# Shaping a helical minibinder against a phosphopantetheine-binding protein

The target was a phosphopantetheine-binding protein from Actinomycetes, possibly a single domain of a larger chain. The site was a mostly helical surface with exposed hydrophobic side chains, bordered by serines and acidic residues.

Target sequence: MDTDQLLTELGDGSRESATETDTAGLDALRDRVAALLGEPAESIDYDDNLVDLGLDSIRLMSLVESTVAAGTTVSFAELSETPTVRSWHAVLQH

The 89-residue starting binder: SSREEEKKKLRKEAEDMINANLKELQRRYGIPEGMRNSVKKGLRERAEEIIEEEDDPKEALLKIIKSILSNIKMVAAILKAKKEAEEKQ

Modelled complex:
Amino acid sequence: MDTDQLLTELGDGSRESATETDTAGLDALRDRVAALLGEPAESIDYDDNLVDLGLDSIRLMSLVESTVAAGTTVSFAELSETPTVRSWHAVLQH
Amino acid sequence: SSREEEKKKLRKEAEDMINANLKELQRRYGIPEGMRNSVKKGLRERAEEIIEEEDDPKEALLKIIKSILSNIKMVAAILKAKKEAEEKQ
């Protein structure tokens, strides 16, 4: 049995979910936003203005509340300023 | 940042959320001016109480959001009921 081979195979670390290139994270957020808006996920571009797609302040506040309660530091003003999936993904990574 | 700077940020956040939600209710249902002014004053006063009581800015923000959402949803229910009653007459 070759212990060096086992240690090499176990040393893998992935950081993809924590970066701007995290397409899976972008798509997961888009799916949640689509559900929030009642729209198909494929109709939402990462850079679409979500207010123009029907996002209202009550739903945005609910999203901020659940996000902050879950432990992510974010504010209504931050999400309101650039209301896009891409901007929100970047903001929510901090 | 300093505690006073944190309070200033929380007041700005509260004001932004209050104004956005009252604008939304005006757009959806219309709000009598007296009701709008009373609700806005009450929400501002409650937010200020929370800011002064709660030292943790995260907890203060959560309490402010819950206060605004609870009140706005109640006002929306009242306005919706009033609008539906007017449509039946």

The binder faced the site with helices 1 and 3. Nothing was measured in a lab, so every structure and outcome here is a computed prediction. Each mutant was built on and compared with the best design so far, called the template.

## The polar edge near target Ser62 and Ser57

Lys73Thr replaced a helix 3 lysine that only grazed target Ser62. The edit was expected to weaken binding greatly and was dropped. The mutant could not be placed reliably on the target. So faint a contact hardly explains that, although threonine branches close to the backbone and may have suited the helix poorly.

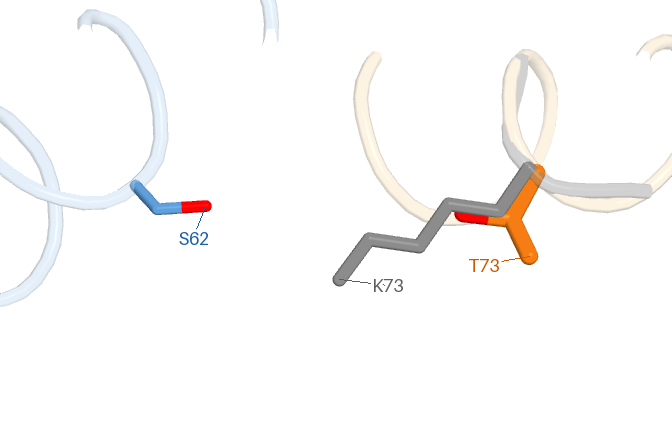
Lys73Thr near target Ser62, laid onto the earlier design's pose, with the old side chain gray, the new one orange and target residues blue. Only one of the repeated predictions is pictured each time, with dashes for its possible hydrogen bonds; the text goes by what most predictions agree on, which may be fewer bonds.

Asn21Ser shortened a helix 1 residue that hydrogen-bonded to target Ser57. Think of it as a predicted upgrade to binding, and this mutant became the template. The serine sat lightly against target Ser57, Ile58 and Met61, while binder Glu24 gained contact with target Ile58. A smaller side chain may have let helix 1 settle more comfortably, outweighing the lost hydrogen bond.

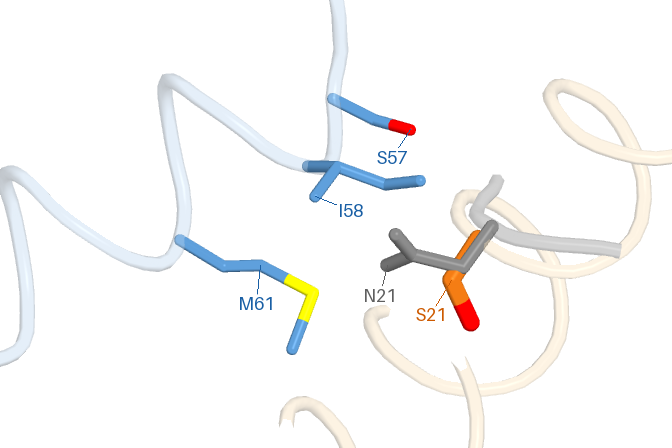
Asn21Ser beside target Ser57, Ile58 and Met61.

## The two ends of the interface

Glu24Tyr and Lys58Gly came together. On helix 1, Glu24 had touched target Ile58 and the similarly charged Asp56, while Lys58 on helix 3 had rested on target Val68. Checked in silico, the pair looked like a downgrade and was left behind.

The tyrosine kept both neighbors, but the glycine made no lasting contact. Binder Arg28 also lost its salt bridge to target Asp56, though binder Leu69 reached target Ile58. Glycine may have loosened its helix, or the ring may have disturbed the salt bridge, and the two effects could not be separated.

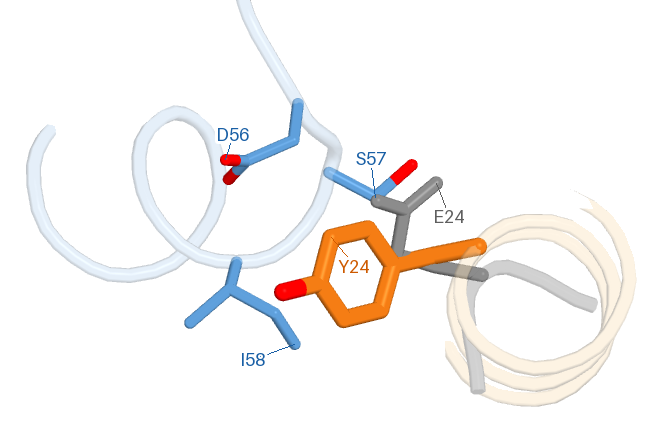
Glu24Tyr with target Asp56, Ser57 and Ile58.

Glu13Arg reversed the charge of a helix 1 residue that hydrogen-bonded to target Ser75 and the backbone of target Phe76. Owing to this edit, the modelled complex weakened sharply, and the template stayed. No dependable binding arrangement emerged. Glutamate can accept hydrogen bonds from hydroxyls and backbone amides, a job that arginine, a donor, probably could not take over.

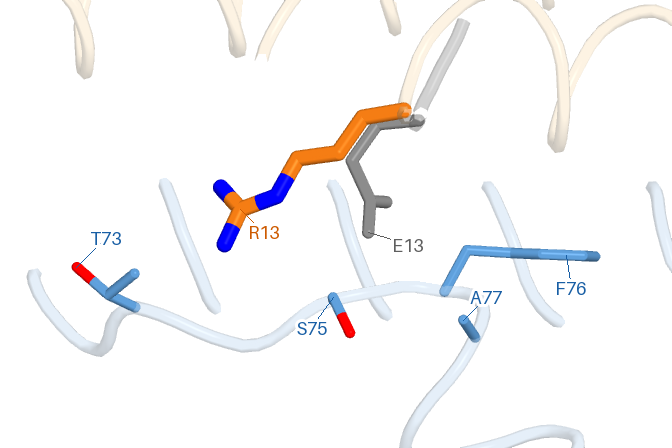
Glu13Arg with target Thr73, Ser75, Phe76 and Ala77.

## Helix 3 around target Glu65

Lys66Arg and Lys82Arg changed two helix 3 lysines, the first just brushing target Glu65 and the second lacking any consistent target contact. In terms of predicted binding, the pair was an improvement over the template, and both edits were carried forward.

Arg66 lay against target Glu65 and formed a salt bridge with it, while Arg82 stayed out of the interface. Arginine's broad charged tip pairs well with a carboxylate, which makes position 66 the likelier contributor, though neither edit was tested alone.

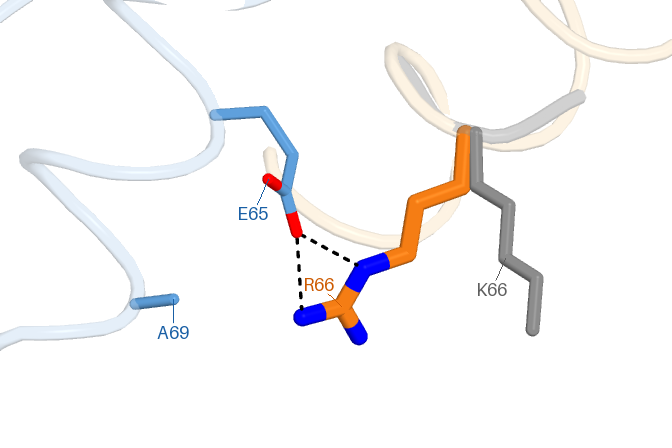
Lys66Arg with target Glu65 and Ala69.

Leu62Lys put a charge on helix 3 where leucine had nestled against target Glu65, Val68 and Ala69. It was expected to weaken binding by a wide margin and was discarded. The lysine still touched Val68 and Ala69 but left Glu65, despite their opposite charges. Binder Lys58 meanwhile formed hydrogen bonds to target Thr73 and the Gly71 backbone. These apparently could not compensate for losing leucine's compact hydrophobic fit.

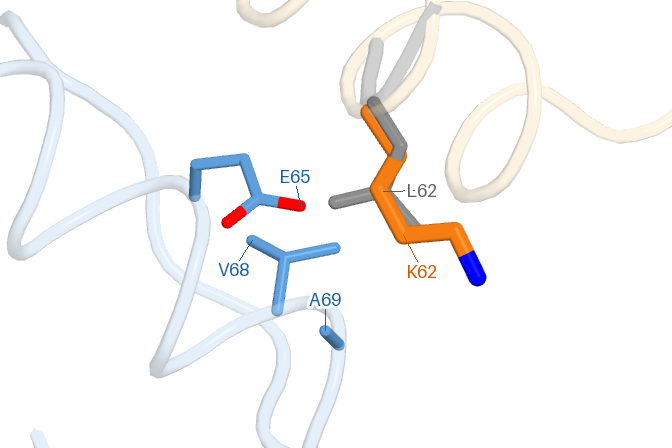
Leu62Lys with target Glu65, Val68 and Ala69.

Ile65Pro, one turn along, replaced a side chain seated against target Met61, Val64 and Glu65. Think of this as a severe downgrade to computed binding, so the isoleucine stayed. The mutant's position on the target became uncertain. Proline lacks the amide hydrogen a helix needs, so it probably distorted helix 3 while also removing central packing.

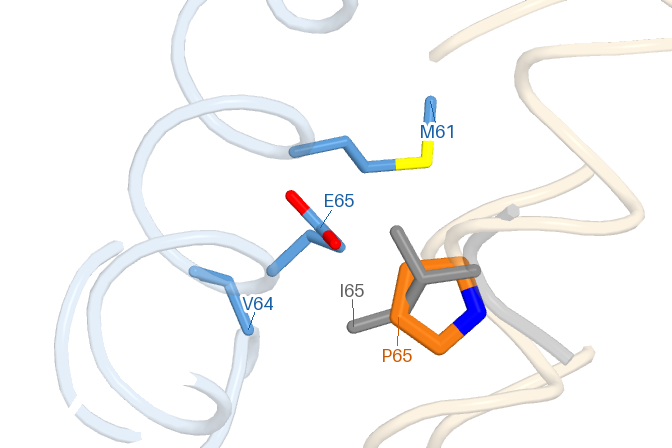
Ile65Pro with target Met61, Val64 and Glu65.

## The target's acids, Asp56 and Glu65

Glu24Arg reversed the charge of the binder glutamate lying against target Asp56 and Ile58. Checked in silico, it looked like a major downgrade and was not kept. Arg24 did form a salt bridge with Asp56, but binder Arg28 lost its own. Position 24 also let go of target Ile58, which binder Leu69 picked up. The new arginine may simply have competed with Arg28 for one acid while placing like charges a turn apart.

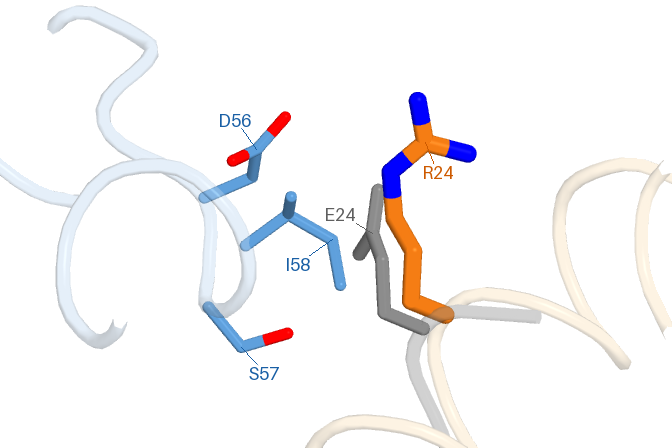
Glu24Arg with target Asp56, Ser57 and Ile58.

Arg66Leu exchanged the binder's salt-bridge partner for target Glu65 for a hydrophobic residue. Owing to the edit, the predicted complex became far weaker, and arginine was retained. No trustworthy docking was found. Leucine favors helices, so the missing charge and reach were the more plausible cause.

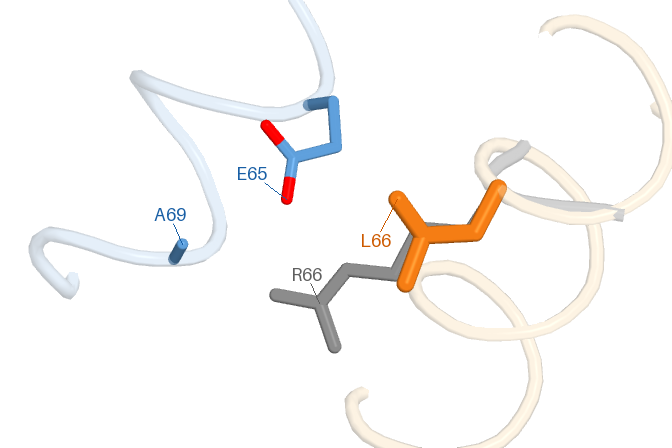
Arg66Leu laid onto the earlier design's pose, with target Glu65 and Ala69.

## The patch around target Met61 and Phe76

Met17Phe introduced a ring on helix 1 where methionine had fitted against target Met61 and Phe76. In terms of modelled binding, it was a long step backward from the template and was dropped. The binder no longer had a convincing placement. Both residues are hydrophobic, which suggests a shape problem: flexible methionine can bend into spaces that a rigid ring cannot.

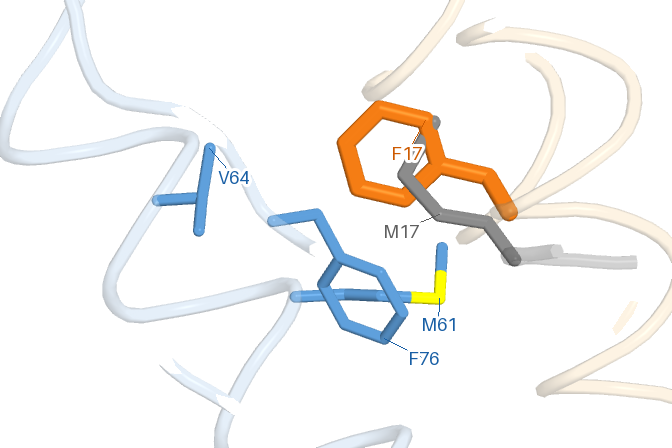
Met17Phe with target Met61, Val64 and Phe76.

Glu13Ile was paired with Ile68Trp. In this template, binder Glu13 hydrogen-bonded to target Ser75 and the backbones of Phe76 and Ala77, while Ile68 on helix 3 leaned on target Met61. The pair was expected to weaken binding drastically, and neither edit was kept. The prediction gave no reliable complex. Isoleucine could not supply those hydrogen bonds and tryptophan may have crowded Met61, so either or both could have been responsible.

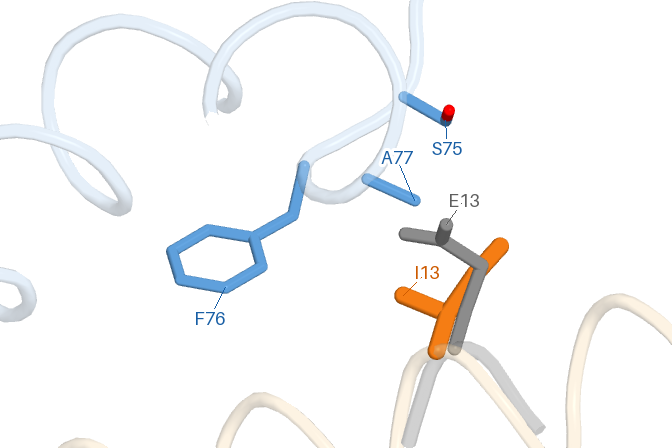
Glu13Ile laid onto the earlier design's pose, with target Ser75, Phe76 and Ala77.

## Along the target helix from Ile58 to Glu65

Leu69Arg changed a helix 3 leucine that rested on target Met61. Think of it as an upgrade to predicted binding, and it became the new template. The arginine lay across target Ile58 and Met61, hydrogen-bonded to Ser62 and formed a salt bridge with Glu65. Its hydrocarbon stem probably did the leucine's job while its tip reached polar partners.

Helix 1 contacts shifted too. Binder Ser21 and Glu24 gained hydrogen bonds to target Ser57, and Glu24's charge no longer sat close to that of target Asp56. In exchange, hydrogen bonds were lost between binder Glu13 and target Ser75, and between the binder's Ala20 backbone and target Ser57.

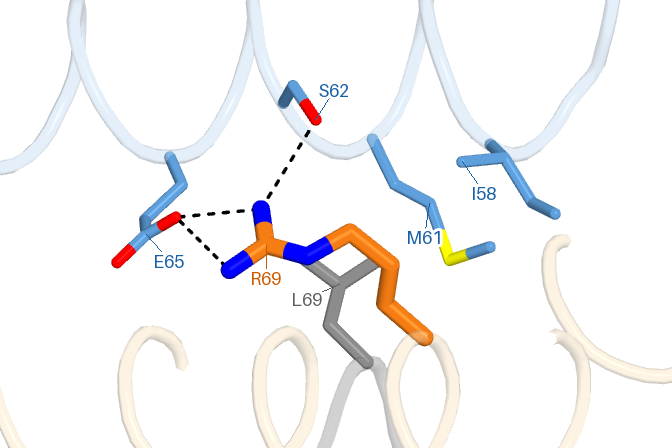
Leu69Arg with target Ile58, Met61, Ser62 and Glu65.

Arg66Asn put a short, neutral side chain in place of a binder arginine still paired with target Glu65. Checked in silico, it looked like a steep downgrade, and the template stood. The asparagine had no sustained target contact. Binder Lys58 and Leu62 also came away from target Ala69, and binder Leu61 from target Val68. Arg66 therefore seemed to anchor this stretch of helix, even with Arg69 engaging the same acid.

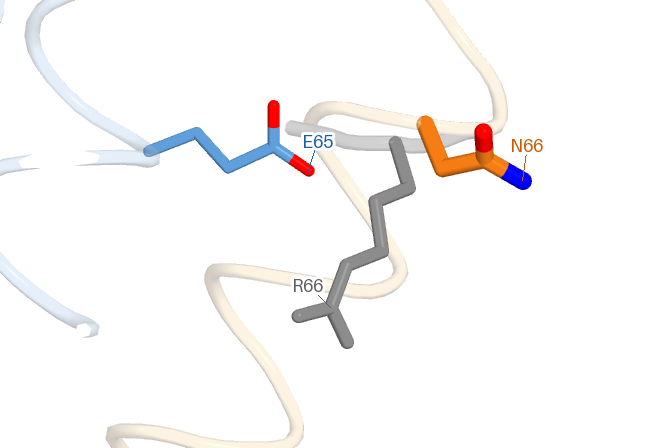
Arg66Asn with target Glu65.

## The rims near target Ile58 and Ala77

Glu24Tyr returned, this time with Lys73Leu. Binder Glu24 now touched target Asp56 and hydrogen-bonded to the side chain and backbone of Ser57, while binder Lys73 lay on target Ile58. Owing to these edits, the computed complex weakened, and both were set aside.

Leu73 kept the Ile58 contact, and Tyr24 touched Asp56 and Ile58 without bonding to Ser57. Binder Glu13 gained a hydrogen bond to the target's Ala77 backbone, but binder Lys58, Leu61 and Arg69 lost contact with target Ala69, Val68 and Met61, respectively. Losing the Ser57 bonds may have mattered, but tyrosine was never tried alone.

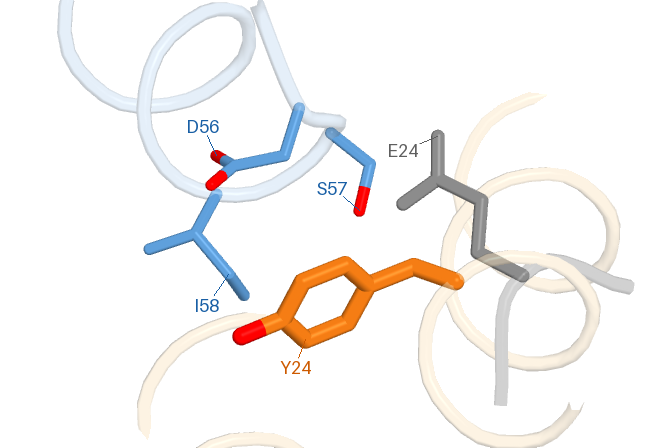
Glu24Tyr with target Asp56, Ser57 and Ile58.

Lys73Arg changed the same helix 3 lysine resting on target Ile58. In terms of predicted binding, it was neither a clear gain nor a clear loss, so lysine stayed. Arginine made the same contact, suggesting that either long, basic side chain served here.

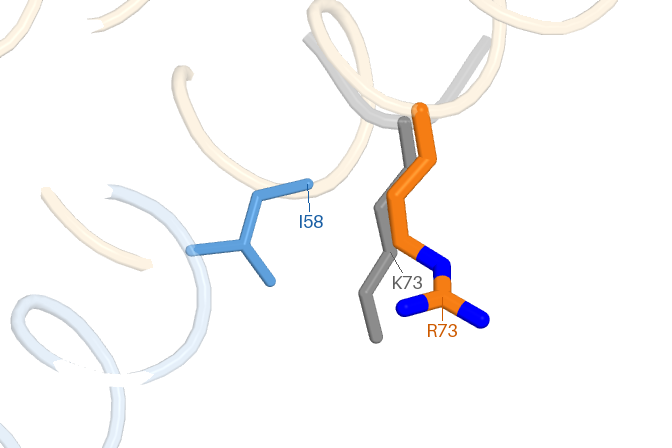
Lys73Arg with target Ile58.

Lys12Arg altered a helix 1 residue that only skimmed target Ala77. It was expected to leave binding about as it was and was not adopted. The arginine found no regular partner on the target, so this position probably contributed little.

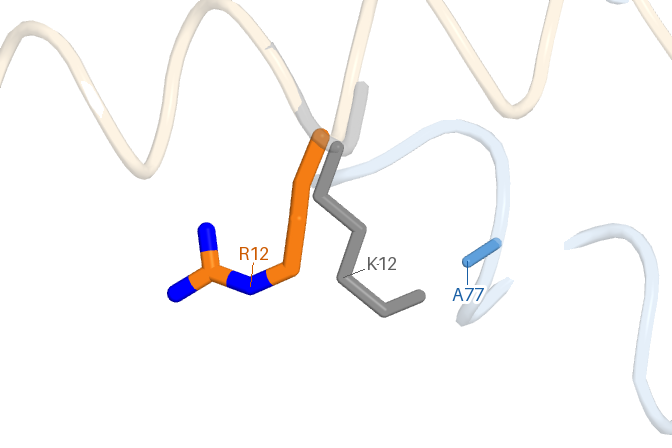
Lys12Arg with target Ala77.

## The whole interface

The best design overall was the template established by Leu69Arg, which also carried Asn21Ser, Lys66Arg and Lys82Arg. It was predicted to bind far better than the starting binder, and its interface was modelled with confidence.

Final sequence: SSREEEKKKLRKEAEDMINASLKELQRRYGIPEGMRNSVKKGLRERAEEIIEEEDDPKEALLKIIRSIRSNIKMVAAILKARKEAEEKQ

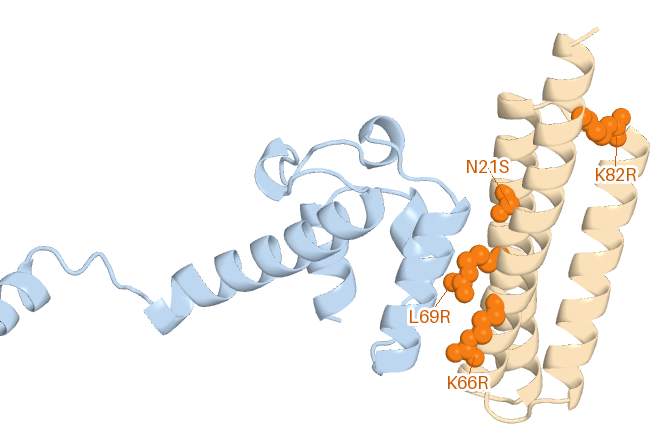
The final complex, with the target pale blue, the binder pale orange and side chains that differ from the start as orange spheres.

The predictions favored a hydrophobic center on two intact helices. Binder Met17 and Ala20 covered target Phe76, while binder Leu61, Leu62, Ile65, Ile68 and Ile72 lined the target helix from Ile58 to Ala69. Single edits supported keeping flexible methionine at 17, leucine at 62 and isoleucine at 65.

Around that center, they favored polar side chains of the proper reach. On the binder, that meant arginines at 66 and 69 for target Glu65, a small serine at 21 and glutamate at 24 for target Ser57, and glutamate at 13 for the target's Phe76 backbone. Binder position 73 accepted lysine or arginine.

They disfavored a ring at binder position 17, lysine at 62, proline at 65, shorter neutral residues at 66 and threonine at 73. Arginine at 13 or 24 also fared badly, so the target's acids did not reward positive charge everywhere. It was favored where the side chain could keep its packing and reach an acid without displacing an existing partner.